# Fitting a minibinder to a bacterial thioesterase

The target is a bacterial acyl-CoA thioesterase, an enzyme that cleaves fatty acyl groups from coenzyme A. The site is a strand and the helical surface beside it. An 86-residue minibinder lays its second strand along the target's strand and rests its first helix against that surface.

Target sequence: MVQVVLPNDANPLGFILGGTVMHLIDIAGAIACHRHTRSLLVTAALDGLQFLHSIKVGDLIILQARVTAAWKTSLEVEVEVFSEETLTGTRRMTSRAYLTFVAINRDGGRVPIPALTLSTDAERQKAVEADERRQARLKAKQRLAP

Starting binder: SPRPPIEVELRFRFGGRGKVLIRIIYPAEDPEEVREDVRRFFRRNARRLREALRRLFGLRRDRDDDGFTITLRFRRDGEEEEIELR

Co-folded model of the target and the binder:
């Protein structure tokens, strides 16, 4: 009998798996959205994710999340991920990602959400960039339709 | 008048060591309304969130300590409040 040895959730080199980081990004993003709408939210897209650096087991993982844009039934959250080495205190950005969440009712239908108030030039610029990501995503989706 | 943004931090610890920090940046809004909404949300969801994170990190107790804890910290105008979630 041959027994298959499955890899554990941490790789043998002691680094955090990318799938774990992606799950944390989704959790942080969902938390960031809760004040914007009380509707049920489902993750519809993830844009821009790159892992610039590995994260060691034992490092502090820091996720910073903010809502960047809102549309009729959806919103975008920016999540920045940093690692901080325990012994040195060295902090590095390891990834930045943009999540799109869609608001739904209990039947799965889309529901409206409130507009996002933008008060600074930095916020307005982030919303412009979010619109560009959305438009690119919508165009790509059209090309996938058979 | 302008008020500073409200930062809400969730710290997830095991055995007194921090494992994950999630920081949410809320725009300058009514800080009492933000604080109350955030408290209500996390008290309602703390158990589910703790279980998800514990499972994600494969955290198991090797001793008789309390294991995994979650704290919530609010910062505004130099004031801080910290609440442990169960």
């Amino acid at each position: 009998m041959v027994q298959v040895v499955l890899p554990n959730d941490a790789n043998p080199l002691g680094f955090i798996l990318g799938g774990t980081v992606m799950h944390l990004i989704d959790i942080a993003g969902a938390i960031a959205c809760h004040r914007h709408t009380r509707s049920l939210l489902v993750t519809a897209a993830l844009d821009g994710l790159q892992f610039l650096h590995s994260i060691k087991v034992g490092d502090l993982i820091i996720l910073q999340a903010r809502v960047t844009a809102a549309w009729k039934t959806s919103l975008e959250v920016e999540v920045e991920v940093f690692s901080e080495e325990t012994l040195t205190g060295t902090r590095r950005m390891t990834s930045r990602a943009y999540l799109t969440f869609v608001a739904i009712n209990r039947d799965g239908g889309r529901v409206p959400i409130p507009a996002l108030t933008l008060s600074t030039d930095a916020e307005r610029q982030k919303a412009v960039e979010a619109d560009e990501r959305r438009q690119a995503r919508l165009k790509a989706k059209q090309r996938l339709a058979p | 008048s302008p008020r500073p943004p409200i930062e809400v931090e969730l710290r997830f610890r095991f055995g007194g060591r921090g494992k994950v920090l999630i920081r949410i940046i809320y725009p300058a809004e009514d800080p009492e309304e933000v604080r109350e909404d955030v408290r209500r949300f996390f008290r309602r969801n703390a158990r589910r969130l703790r279980e998800a994170l514990r499972r994600l990190f494969g955290l198991r107790r090797d001793r008789d300590d309390d294991g995994f804890t979650i704290t919530l910290r609010f910062r505004r105008d130099g004031e801080e409040e910290e609440i442990e979630l169960r």

All structures here are predictions, and every change in binding is a model's judgment of them rather than a measurement. Each round makes its swaps in the binder and is compared with the running best.

## The central strand and its flanks

Q: Binder I24 sits against target I31 and A32, R40 has no lasting contact, and L53 grazes target L24 and I27. What does I24->Y/R40->Q/L53->W do?

A: Predicted affinity is far lower, and the model cannot place the binder reliably. The aromatic rings may crowd the interface, but no single swap can be blamed.

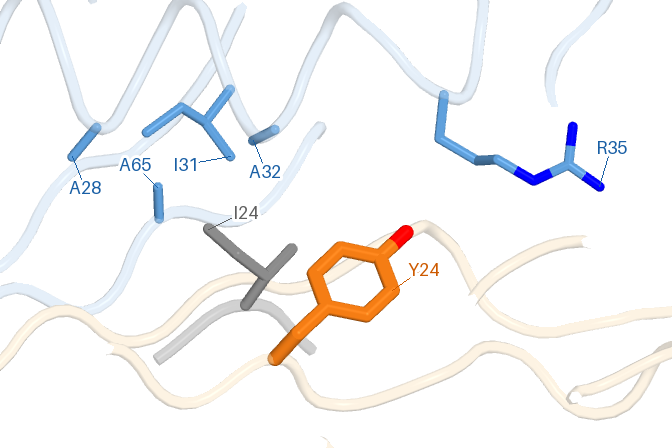
I24->Y near target A28, I31, A32, R35 and A65, with the old side chain gray, the new one orange and target residues blue. In every panel, a dashed line is a polar contact in that particular model; the description keeps to bonds found in a majority of the models.

Q: Binder G18 makes no steady contact, P27 brushes target E123, and L56 meets target T20, H23 and L24. How does G18->L/P27->R/L56->I fare?

A: It is predicted to strengthen binding and becomes the running best. L18 reaches target L60, while I56 keeps the leucine's partners. R27 forms a salt bridge with target E123 and hydrogen bonds to S119 and the T117 backbone. Added nonpolar contact and charge pairing could both contribute.

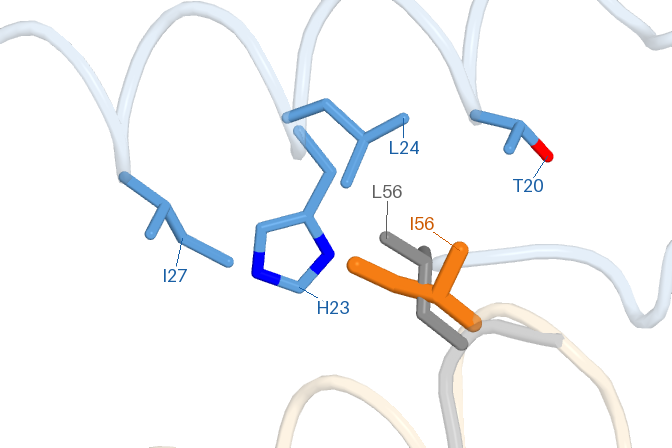
L56->I beside target T20, H23, L24 and I27.

Q: Binder Y26 hydrogen bonds to target H34 and leans on R35. What happens with Y26->L?

A: The swap is predicted to stabilize the complex and is carried forward. L26 still touches target R35, and binder P2 and R27 gain close contact around target S119. Yet the H34 bond, R27's bonds to T117 and S119, and binder E29's salt bridge to R35 all go. A smaller side chain may seat better, though the contacts don't settle it.

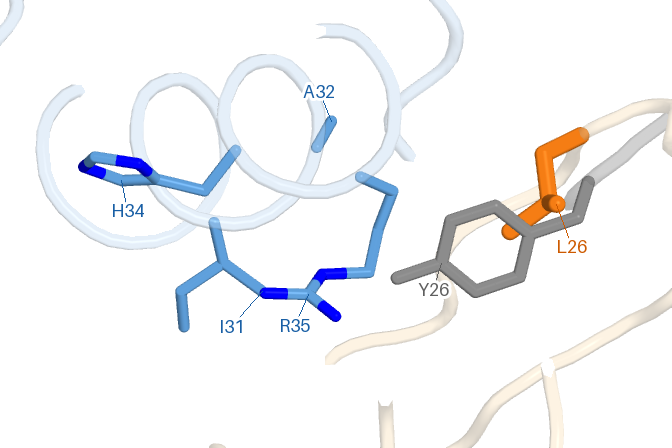
Y26->L with target I31, A32, H34 and R35.

Q: Binder V20 skims target L24, L60, I61 and L63, L26 touches target R35, and I56 meets target T20, H23 and L24. What about V20->E/L26->D/I56->V?

A: Together they are predicted to weaken binding greatly, and no dependable arrangement emerges. Glutamate among nonpolar neighbors is one suspect, since burying a charge is costly.

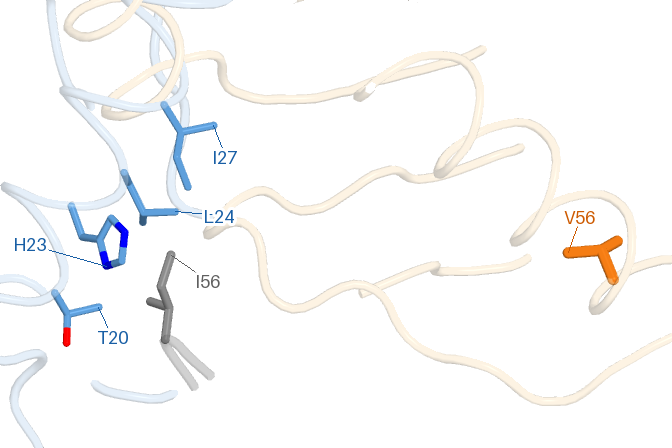
I56->V near target T20, H23, L24 and I27, with the variant laid onto the earlier design's pose.

## The strand's first residues and the helix

Q: Binder R17 lies against target T86 and hydrogen bonds to it. What follows from R17->Y?

A: Predicted affinity is lower. Y17 finds no steady partner, and binder F57 loses target L24. The stiffer ring probably cannot mimic arginine's flexible reach.

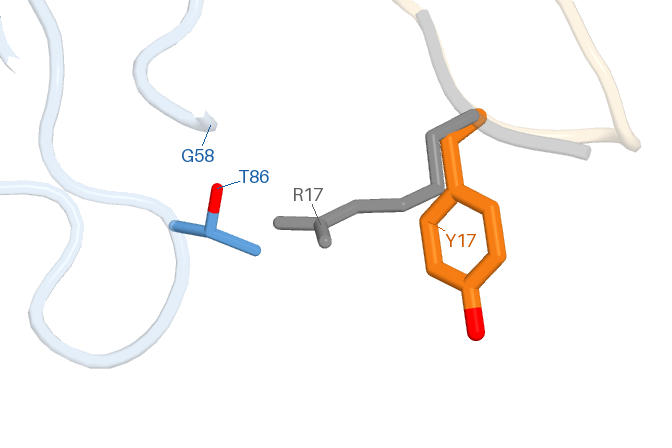
R17->Y near target G58 and T86.

Q: Binder V38, on the helix, only just reaches target R35. How does V38->I do?

A: It is predicted to destabilize the complex. I38 holds no steady contact, binder F41 leaves target R35, and R17's bond to target T86 disappears. The extra carbon may nudge the helix.

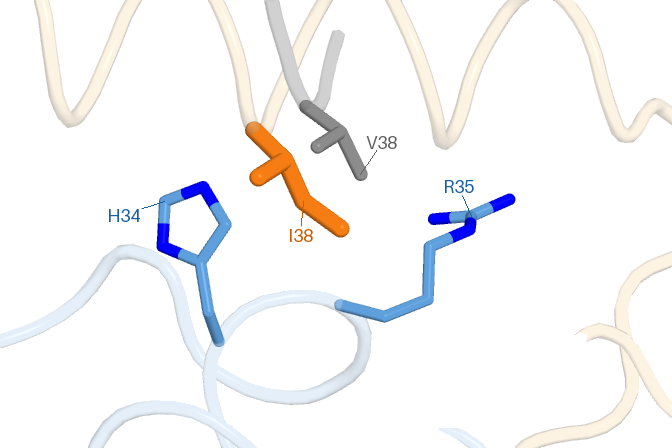
V38->I near target H34 and R35.

Q: Binder V20 lightly touches target L24, L60, I61 and L63. What does V20->D do alone?

A: Predicted affinity falls steeply, and the binder's placement becomes uncertain. This nonpolar patch likely rejects an acid, which would fit the earlier glutamate result too.

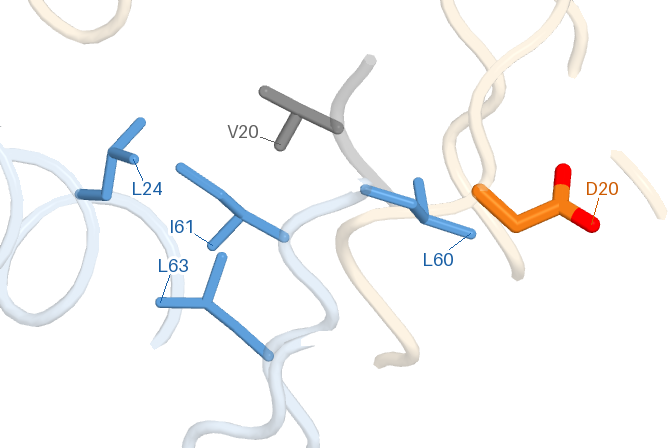
V20->D among target L24, L60, I61 and L63, with the variant laid onto the earlier design's pose.

Q: Binder L21 touches target I62 and makes backbone bonds to I61 and L63. Binder R27 pairs with target E123, and I56 meets target T20, H23 and L24. What comes of L21->W/R27->E/I56->Q?

A: The trio is predicted to weaken binding sharply. W21 adds target L60 but loses the L63 backbone bond, and E27 puts a negative charge beside target E123. Q56 hydrogen bonds to target T20 and H23 but gives up L24. Poorer strand pairing, repulsion and lost nonpolar contact are all plausible causes.

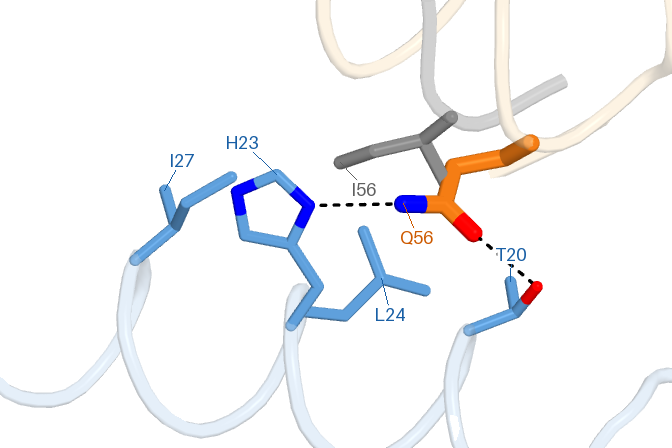
I56->Q beside target T20, H23, L24 and I27.

Q: Binder F42 rests on target I31. What is the effect of F42->W?

A: The complex is predicted to be less stable. W42 has no steady target contact, binder F41 trades target R35 for I31, and binder E33 gains a salt bridge to target R38. The larger ring seems to shift the helix into a poorer fit.

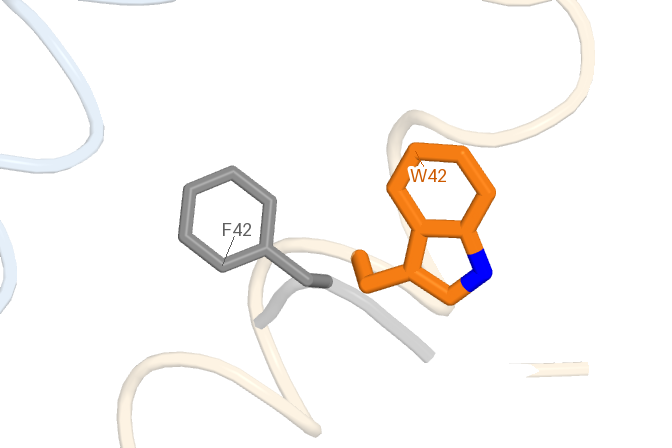
F42->W, with the old binder laid onto the new pose and no target residue close enough to draw.

Q: Binder I56 contacts target T20, H23 and L24. What if I56->L restores the starting residue?

A: Predicted affinity drops. L56 keeps target T20 and L24 but misses H23, and binder F57 loses L24. Isoleucine's branching apparently suits this surface, which suggests it contributed to round two's gain.

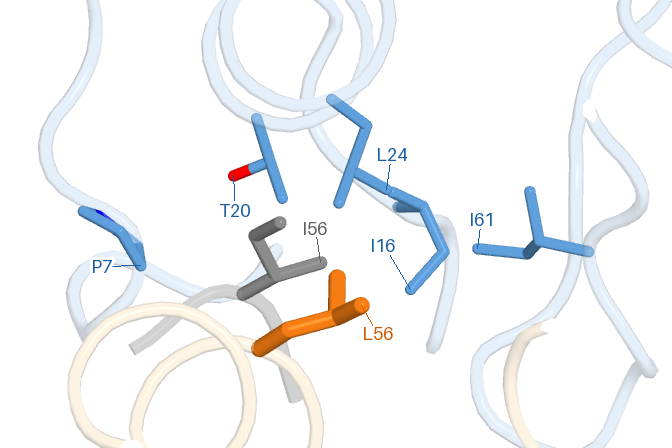
I56->L near target P7, I16, T20, L24 and I61, with the old binder laid onto the new pose.

Q: Binder L18 sits against target L60. How does L18->F turn out?

A: It is predicted to destabilize the complex severely. F18 meets target I16 and V57 instead, and R17's bond to target T86 is lost. The ring may be too bulky for leucine's spot, displacing this end of the strand.

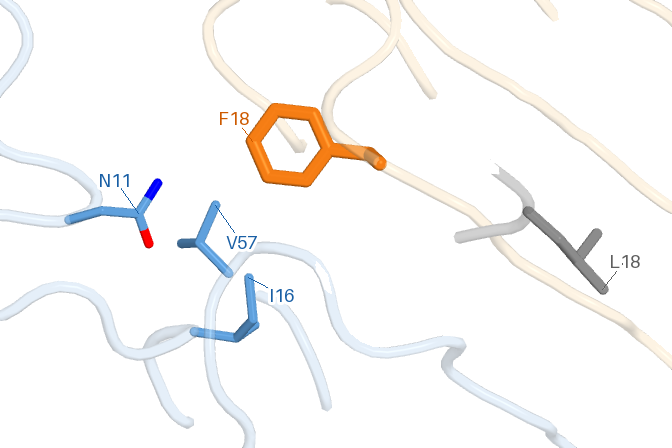
L18->F near target N11, I16 and V57, with the old binder laid onto the new pose.

## The strand pairing and its surroundings

Q: Binder R23 hydrogen bonds to target Q64, I24 touches target I31 and A32, and I25 lies over target Q64 and R66 with a backbone bond to A65. What does R23->M/I24->Y/I25->Y bring?

A: Predicted affinity is much lower. M23 keeps its backbone bonds but loses the bond to target Q64. Y24 adds contact with target A65, while Y25 only skims its partners and loses its backbone bond. The rings may pry the strands apart, though the swaps' effects cannot be separated.

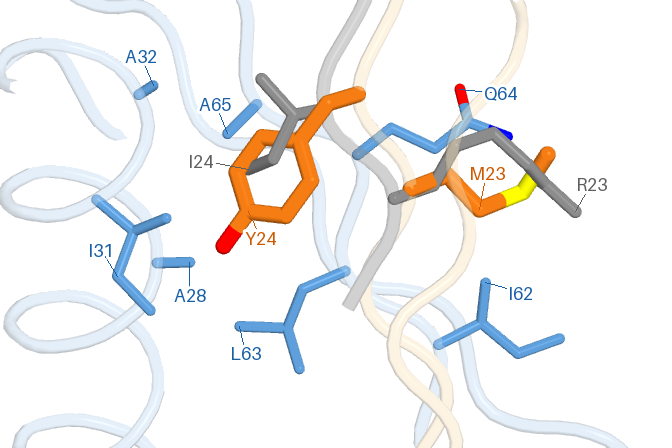
R23->M and I24->Y with target A28, I31, A32, I62, L63, Q64 and A65.

Q: Binder L53 grazes target L24. What does L53->I change?

A: It is predicted to strengthen binding, and becomes the running best. I53 still only grazes target L24, so the contacts offer no explanation.

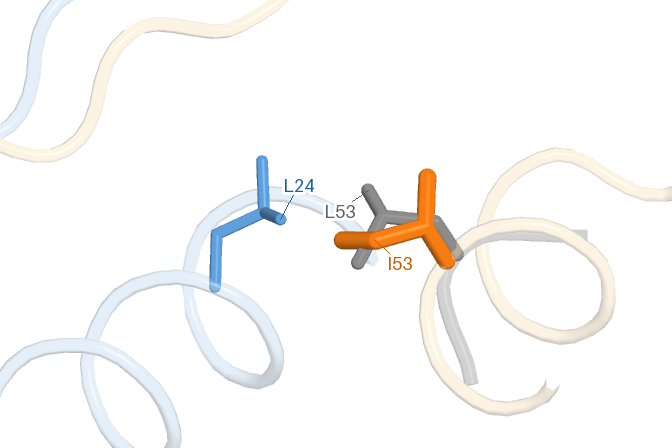
L53->I near target L24.

Q: Binder R3, in the N-terminal loop, has no lasting target contact. Where does R3->L lead?

A: Predicted affinity is about the same, and the swap is not kept. L3 brushes target S119 while binder P2 lets go of it, perhaps an even trade.

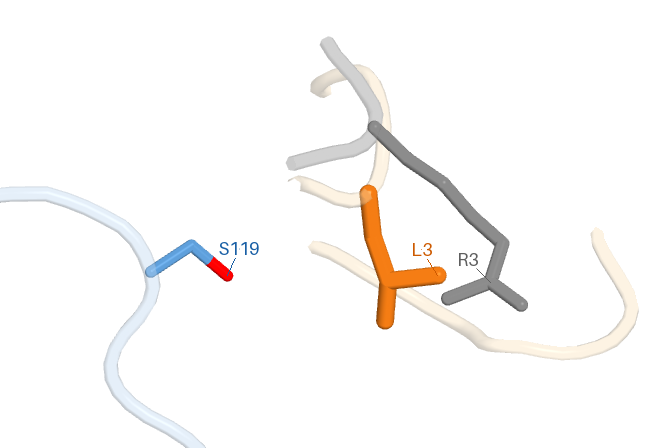
R3->L near target S119.

Q: Binder K19 makes a backbone bond to target I61, R23 bonds to target L63, Q64 and A65 near the like-charged R91, and I24 touches target I31 and A32. What about K19->Y/R23->K/I24->V?

A: This set is predicted to weaken binding drastically, leaving no trustworthy model of the complex. Valine may underfill its space or lysine may miss target Q64, but neither idea is tested alone.

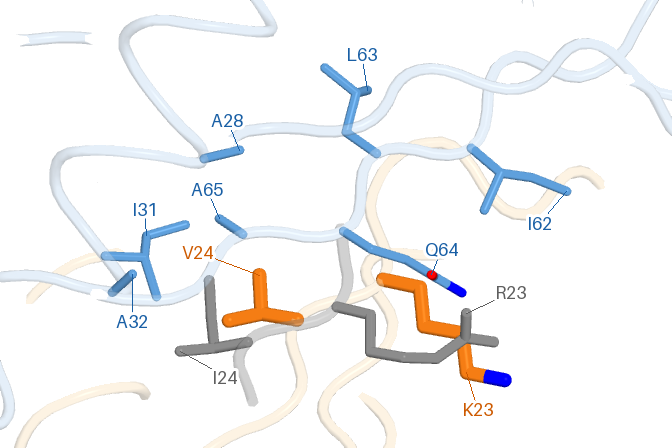
R23->K and I24->V with target A28, I31, A32, I62, L63, Q64 and A65.

Q: Binder V20 still sits loosely by target L24, L60, I61 and L63. How does V20->L compare?

A: Predicted affinity is essentially unchanged, so valine stays. L20 presses against target L24 and I61, but binder I22 loses target L63 and I56 loses target T20. The gains and losses appear to cancel.

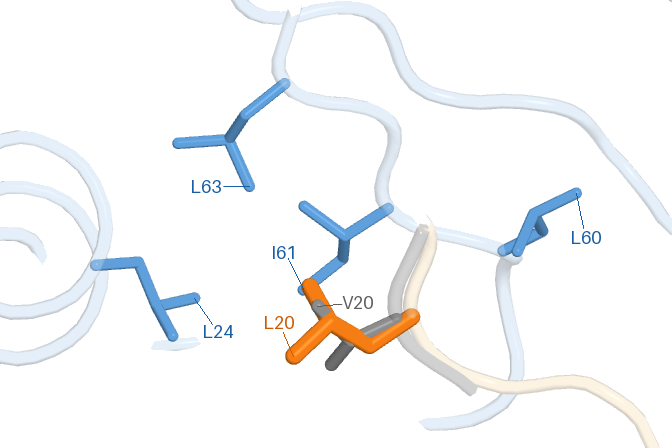
V20->L among target L24, L60, I61 and L63.

## The whole interface

The best design carries G18->L/Y26->L/P27->R/L53->I/L56->I. Its predicted affinity is far higher than the starting binder's, and its interface is modelled with confidence.

Final binder: SPRPPIEVELRFRFGGRLKVLIRIILRAEDPEEVREDVRRFFRRNARRLREAIRRIFGLRRDRDDDGFTITLRFRRDGEEEEIELR

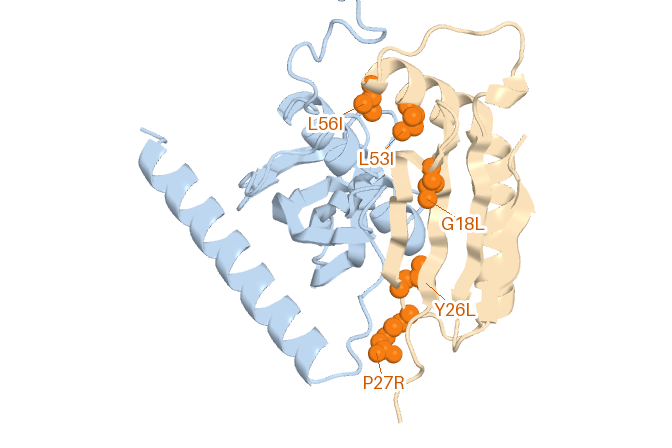
The final complex, with the target pale blue, the binder pale orange and side chains that differ from the start as orange spheres.

The predictions favor an intact strand pairing, with binder K19, L21, R23 and I25 making backbone bonds to target I61, L63 and A65. Along that strand they favor aliphatic side chains: L18 against target L60, valine or leucine at 20, I22 against target A28 and L63, I24 against target I31 and A32, and L26 against target R35.

On the binder's helix, the preferred set is V38, F42 against target I31, I53, and I56 against target T20, H23 and L24. At the edges, the best design keeps arginine at 17, pairs R27 with target E123, and pairs D37 with target R35 and R38.

The predictions argue against an acid at binder position 20 and against enlarging L18, V38 or F42. An acid at 27 and changes at 23 to 25 also look risky, though these appear only in combination with other swaps.